Target, anti-sigma factor antagonist: MTDPTLTATRRTHAGGATVLAVAGELDHHTAPELTRLIQEEPFGPALPVLIDLSGLTYCDSTGITVLIGADRQAREAGAPLVLVGVTADQMHVFRIIGLDQLFTFQPTVEDAIEALRA

Starting nanobody, numbered sequentially along its chain: QVQLQESGGGLVQAGGSLRLSCAASGNTRGILDMGWYRQAPGKEREFVAGIDPFGRAEYADSVKGRFTISRDNAKNTVYLQMNSLKPEDTAVYYCAVTLIDLDGGGGEYVYWGQGTQVTVSS

All structures and binding changes here are computed predictions, not measurements.

## Gly30Val and Gly105Tyr

Binder Gly30 in CDR1 and Gly105 in CDR3 hydrogen-bond through their backbones to target Ile97 and Arg72, respectively. Would swapping in Gly30Val and Gly105Tyr be an upgrade?

Result: No, a predicted downgrade. Val30 meets target Leu99 and Tyr105 grazes Arg72, but both hydrogen bonds disappear, and binder Leu32 and Leu102 lose packing. Either swap could be responsible.

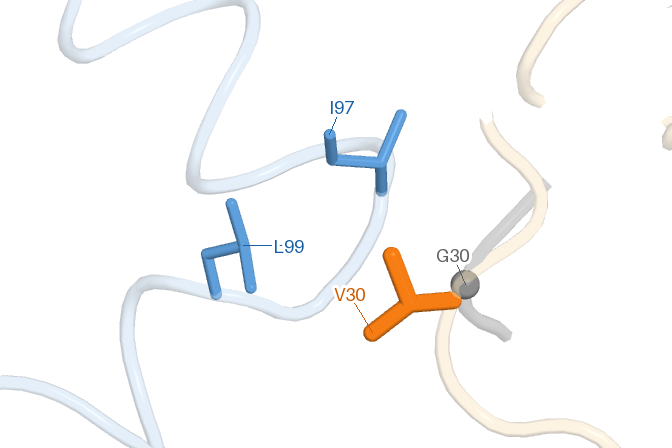
Gly30Val beside target Ile97 and Leu99, with the old residue gray, the new orange and the target blue. Throughout, dashed lines are the polar contacts of just the one model drawn; the text goes by what most predictions agree on, which may be fewer bonds.

## Leu102Gln

Binder Leu102 in CDR3 rests against target Ile68, Gly98 and Leu99. Is Leu102Gln a gain or a loss?

Result: A large predicted loss, and the binder cannot be placed reliably. A polar amide probably suits this greasy patch poorly.

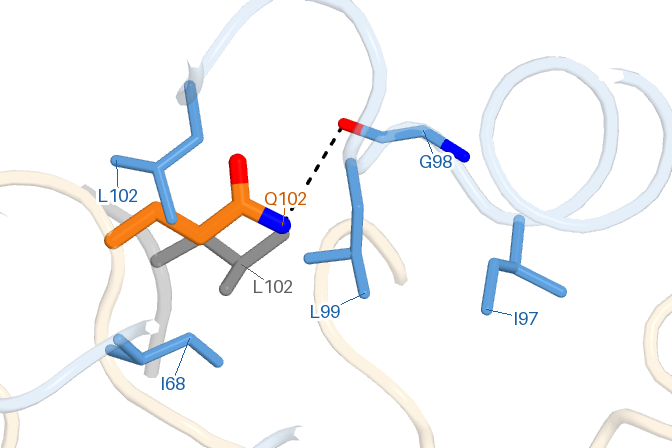
Binder Leu102Gln with target Ile68, Ile97, Gly98, Leu99 and Leu102.

## Gly30Val and Arg56Ile

Binder Gly30 bonds to target Ile97, while Arg56 in CDR2 lies against target Tyr58, hydrogen-bonding to it and to the Cys59 backbone. Does Gly30Val with Arg56Ile favour binding?

Result: The pair strongly disfavours predicted binding, leaving no dependable pose. Isoleucine cannot supply arginine's side-chain hydrogen bonds, though Val30 may share the blame.

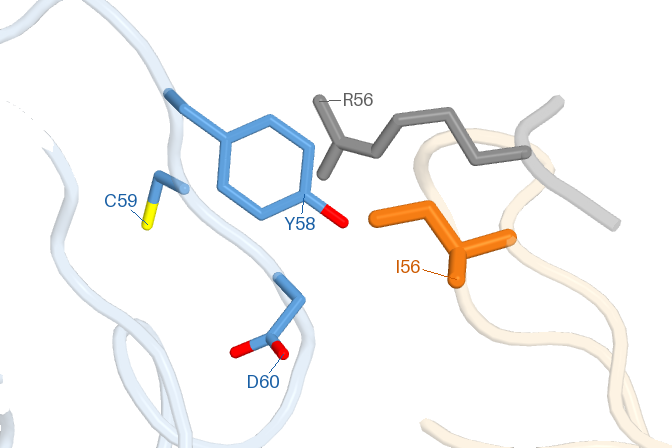
Arg56Ile with target Tyr58, Cys59 and Asp60.

## Ile100Val

Binder Ile100 in CDR3 touches Thr65 and Ile68 on a target helix. Could Ile100Val tighten the hold?

Result: Yes, the modelled hold is tighter, and this candidate becomes the running best. Valine keeps only the Ile68 contact, which does not explain the gain; perhaps the smaller side chain fits more easily.

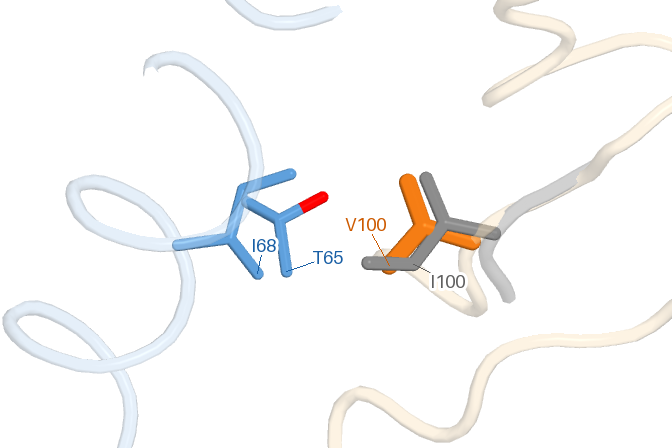
Ile100Val with target Thr65 and Ile68.

## Gly30Ile

Binder Gly30 pairs backbone to backbone with target Ile97. Would Gly30Ile alone improve the running best?

Result: No, it is a computed downgrade. Isoleucine covers target Ile97, Gly98 and Leu99, but the hydrogen bond goes, and binder Leu32 and Leu102 lose contacts. Bulk here seems to disturb neighbouring packing.

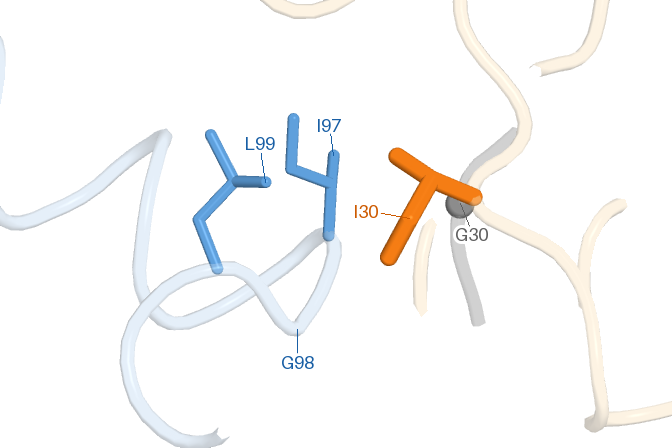
Gly30Ile with target Ile97, Gly98 and Leu99.

## Glu108His

Binder Glu108 in CDR3 touches and hydrogen-bonds to target Thr65. Does Glu108His bring a gain or a loss?

Result: A predicted loss. Histidine makes the same contacts, so they offer no explanation, although removing the negative charge might matter.

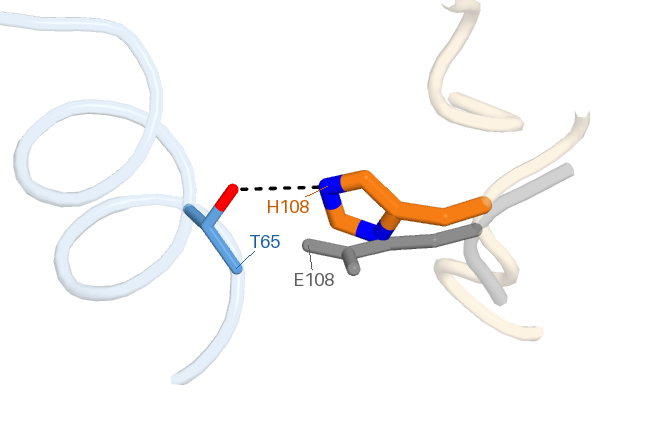
Glu108His with target Thr65.

## Arg29Tyr

Binder Arg29 in CDR1 only brushes target Ile97, Gly98 and Gln101. Does Arg29Tyr favour or disfavour binding?

Result: It disfavours modelled binding, even though tyrosine settles against target Gly98. A flexible, charged side chain may suit this edge better than a ring.

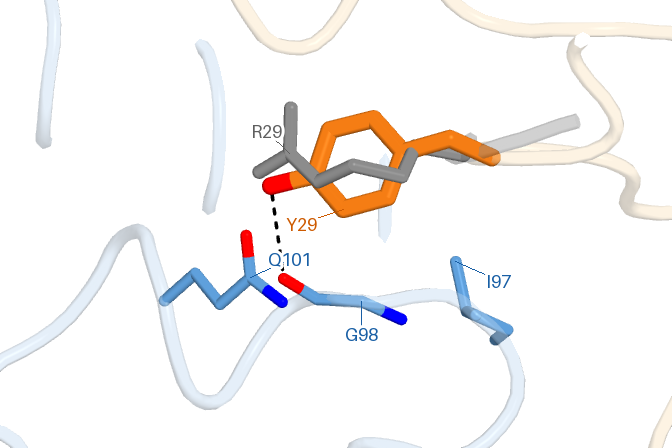
Arg29Tyr with target Ile97, Gly98 and Gln101.

## Pro53Gln and Glu108Ile

Binder Pro53 in CDR2 sits against target Ile97, and Glu108 bonds to target Thr65. Could Pro53Gln with Glu108Ile give a firmer grip?

Result: No, a far looser grip is predicted, with no trustworthy placement. Losing proline's rigidity, glutamate's hydrogen bond or both could account for it.

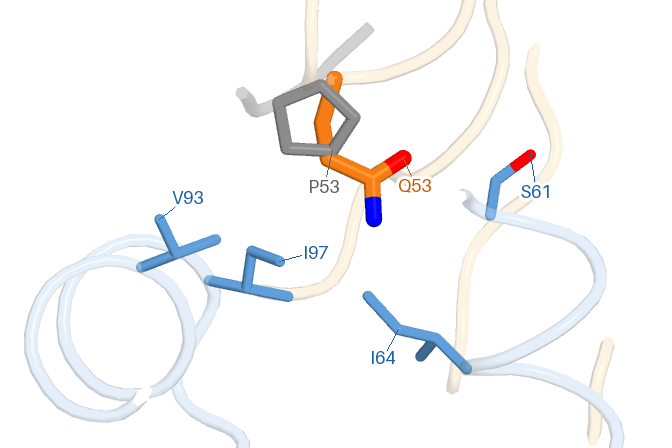
Pro53Gln with target Ser61, Ile64, Val93 and Ile97.

## Leu32Gly

Binder Leu32 in CDR1 nestles against target Ser61 and Ile97. Suppose Leu32Gly goes in: is that an upgrade?

Result: No, a large predicted downgrade. Glycine scarcely reaches Ser61, and binder Phe54, Arg56 and Leu102 lose contacts. Binder Asp33 gains contact with Ser61 but nears the like-charged target Asp60. Leucine probably braces the surrounding interface.

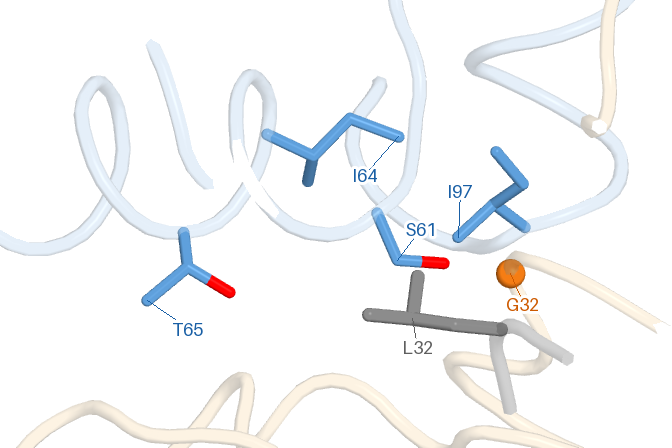
Leu32Gly with target Ser61, Ile64, Thr65 and Ile97.

## Arg29Trp

Binder Arg29 skims target Ile97, Gly98 and Gln101. Is Arg29Trp a gain or a loss?

Result: A large computed loss. Like tyrosine, tryptophan leans on target Gly98. That contact does not explain the drop, but the bigger ring faring worse suggests that rigid bulk fits poorly.

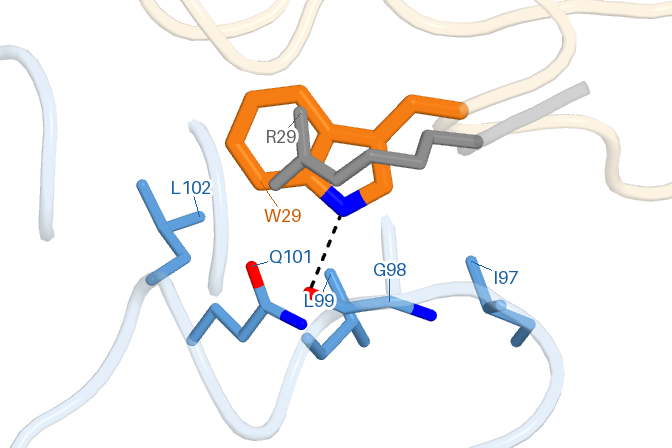
Arg29Trp with target Ile97, Gly98, Leu99, Gln101 and Leu102.

## Phe54Leu

Binder Phe54 in CDR2 fits against target Cys59, Ile64 and Val93. Does Phe54Leu help or hinder binding?

Result: It greatly hinders predicted binding, and no reliable pose emerges. Leucine is also hydrophobic, so the ring's size and flat shape probably matter.

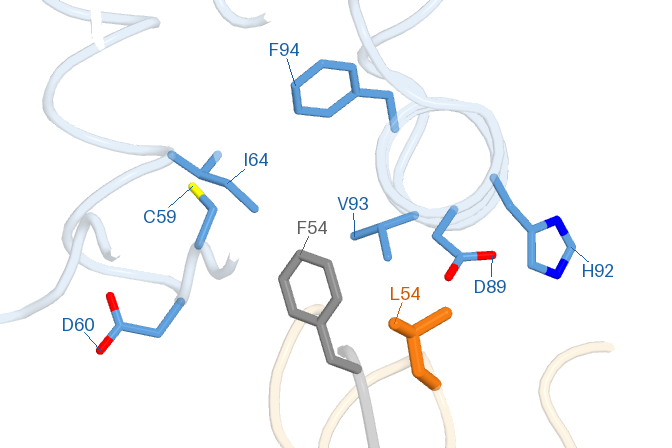
Phe54Leu amid target residues including Cys59, Ile64 and Val93.

## Leu99Arg and Gly107Glu

Binder Leu99 and Gly107 in CDR3 make no lasting contact with the target. Could Leu99Arg with Gly107Glu strengthen the hold?

Result: No, the predicted hold stays similar, and neither swap is kept. The new side chains also fail to engage the target steadily, which may be why their charges matter little.

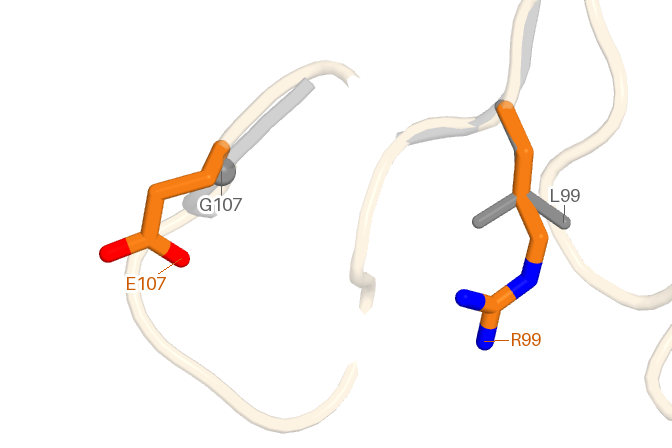
Leu99Arg and Gly107Glu, with no target residue near enough to draw.

## Phe54Tyr and Gly107Glu

Binder Phe54 contacts target Cys59, Ile64 and Val93, while Gly107 has no steady partner. Would Phe54Tyr with Gly107Glu be an upgrade?

Result: Yes, a predicted upgrade, and both join Val100 in the running best. Tyr54 touches target Tyr58, Gln90 and Val93, hydrogen-bonding to Gln90 and the Cys59 backbone. Glu107 remains unengaged, so the added hydroxyl is the likelier cause, though this candidate does not isolate it.

The pose also shifts. Binder Asp52 and Gly106 gain hydrogen bonds to target Tyr58 and Thr65, respectively, and Arg56 trades its Cys59 bond for a salt bridge with target Glu25. Binder Asp33 loses its bond to target Ser61, and Val100 leaves target Ile68.

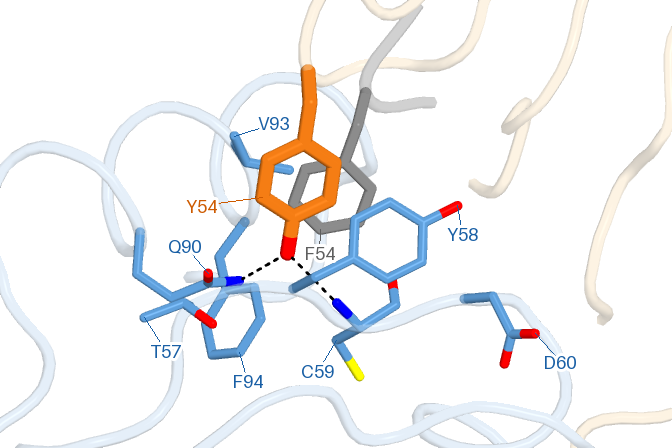
Phe54Tyr amid target residues including Tyr58, Cys59, Gln90 and Val93.

## Gly30Tyr and Val110Glu

Binder Gly30 still bonds to target Ile97, while Val110 in CDR3 has no stable target contact. Is Gly30Tyr with Val110Glu a gain or a loss?

Result: A modelled loss. Tyr30 keeps the backbone bond and covers target Ile97, Gly98 and Leu99, while Glu110 finds no partner. The binder shifts, regaining some earlier contacts, but Leu32 leaves target Ile64, and Asp52 and Tyr54 lose contacts with target Tyr58. Bulk at position 30 may again disturb packing, though Glu110 could contribute.

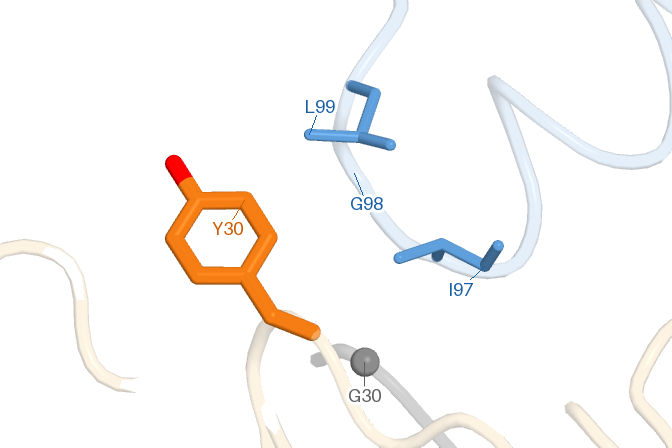
Gly30Tyr with target Ile97, Gly98 and Leu99.

## Tyr54Asp and Asp101Tyr

Binder Tyr54 engages target Tyr58, Cys59, Gln90 and Val93, while Asp101 in CDR3 grazes target Ile68. Does Tyr54Asp with Asp101Tyr favour binding?

Result: The pair strongly disfavours computed binding, and the pose is uncertain. Replacing a ring with a short, charged group near target Val93 is probably costly, but the swaps' effects cannot be separated.

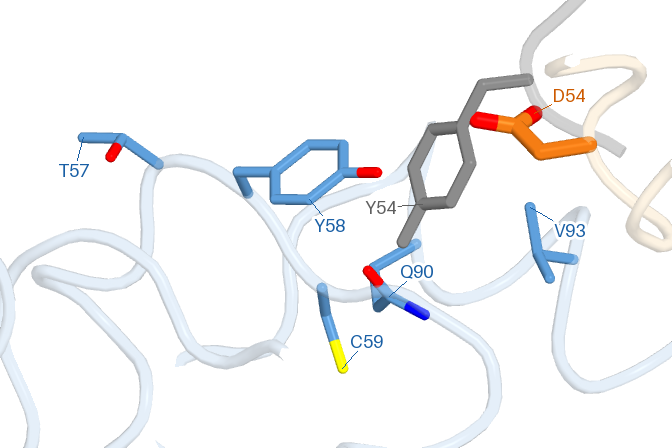
Tyr54Asp with target Thr57, Tyr58, Cys59, Gln90 and Val93.

## Tyr54Leu

Binder Tyr54 lies against target Tyr58 and Val93 and bonds to Cys59 and Gln90. Could Tyr54Leu hold more tightly?

Result: No, the expected hold is far looser. Leucine retains only Val93, and the binder shifts, recovering some older contacts but losing others, including the salt bridge to target Glu25. Leucine falls short of both phenylalanine and tyrosine, suggesting an aromatic preference.

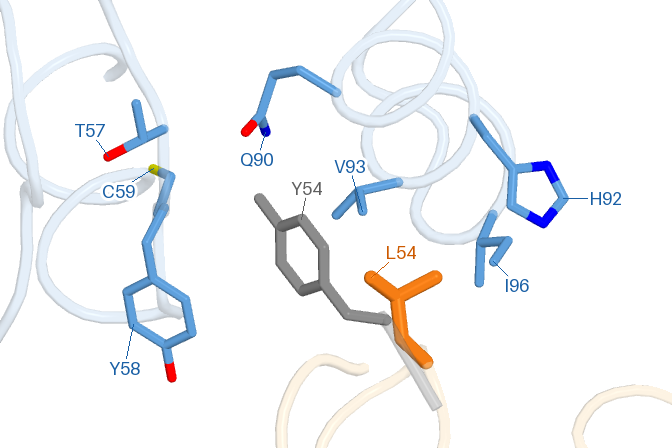
Tyr54Leu amid target residues including Tyr58, Cys59, Gln90 and Val93.

## Gly106Tyr

Binder Gly106 in CDR3 hydrogen-bonds through its backbone to target Thr65. Would swapping in Gly106Tyr be an upgrade?

Result: Yes, a predicted upgrade, and it is kept. Tyrosine gives up that bond but spreads across target Ile68, Asp71, Arg72, Arg75 and Leu102, hydrogen-bonding to Asp71. Its ring and hydroxyl probably suit this partly greasy, partly charged helical surface.

As the pose shifts, binder Asp33 regains target Ser61, and Tyr54 exchanges target Tyr58 for Asp60 and Ile64. Binder Leu32 leaves Ile64, and Asp52 loses its Tyr58 bond.

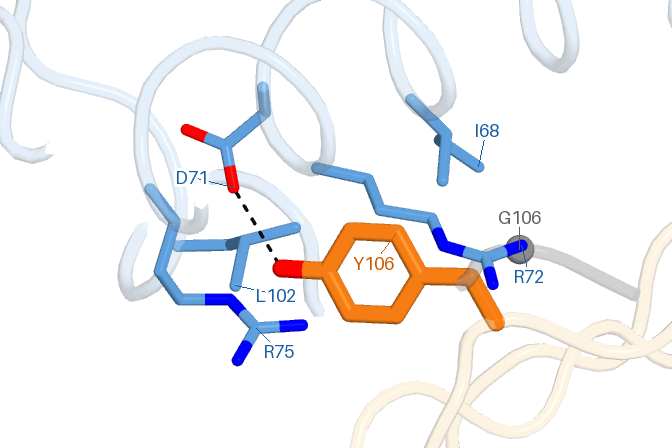
Gly106Tyr with target Ile68, Asp71, Arg72, Arg75 and Leu102, the old binder laid onto the new pose.

## What does this target want from a binder?

The best design carries Phe54Tyr, Ile100Val, Gly106Tyr and Gly107Glu. It is predicted to bind far better than the start, with a confidently modelled interface.

Its sequence: QVQLQESGGGLVQAGGSLRLSCAASGNTRGILDMGWYRQAPGKEREFVAGIDPYGRAEYADSVKGRFTISRDNAKNTVYLQMNSLKPEDTAVYYCAVTLVDLDGGYEEYVYWGQGTQVTVSS

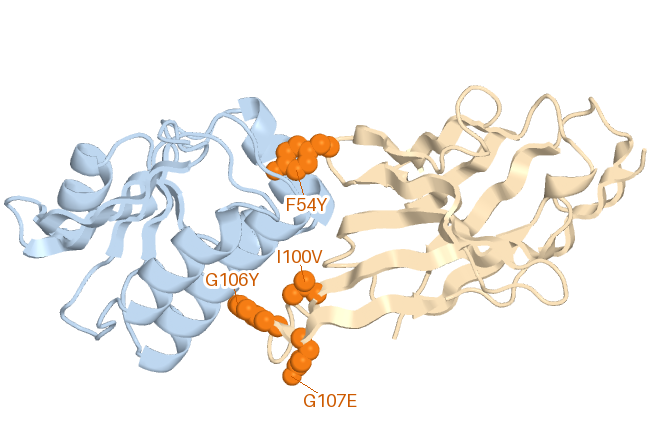
The final complex, with the target pale blue, the binder pale orange and the changed side chains as orange spheres.

The predictions favour aromatic side chains that can also hydrogen-bond at binder positions 54 and 106, facing target Val93 and Gln90 at one site and Ile68 and Asp71 at the other. They favour hydrophobic support from binder Leu32 on target Ile97, a compact Val100 on target Ile68, and binder Leu102 on target Leu99. Binder Gly30, Arg29 and Glu108 fare better than the replacements tried, with Arg29 ultimately bonding to the target Gly98 backbone. Binder Pro53 and Arg56 also look worth keeping, though that evidence comes only from paired swaps.

The predictions argue against bulk at binder position 30, aromatic rings at 29, removing the side chain at 32, losing the ring at 54 and a polar amide at 102. Extra contact alone is no promise of better predicted binding, especially when neighbouring residues lose theirs.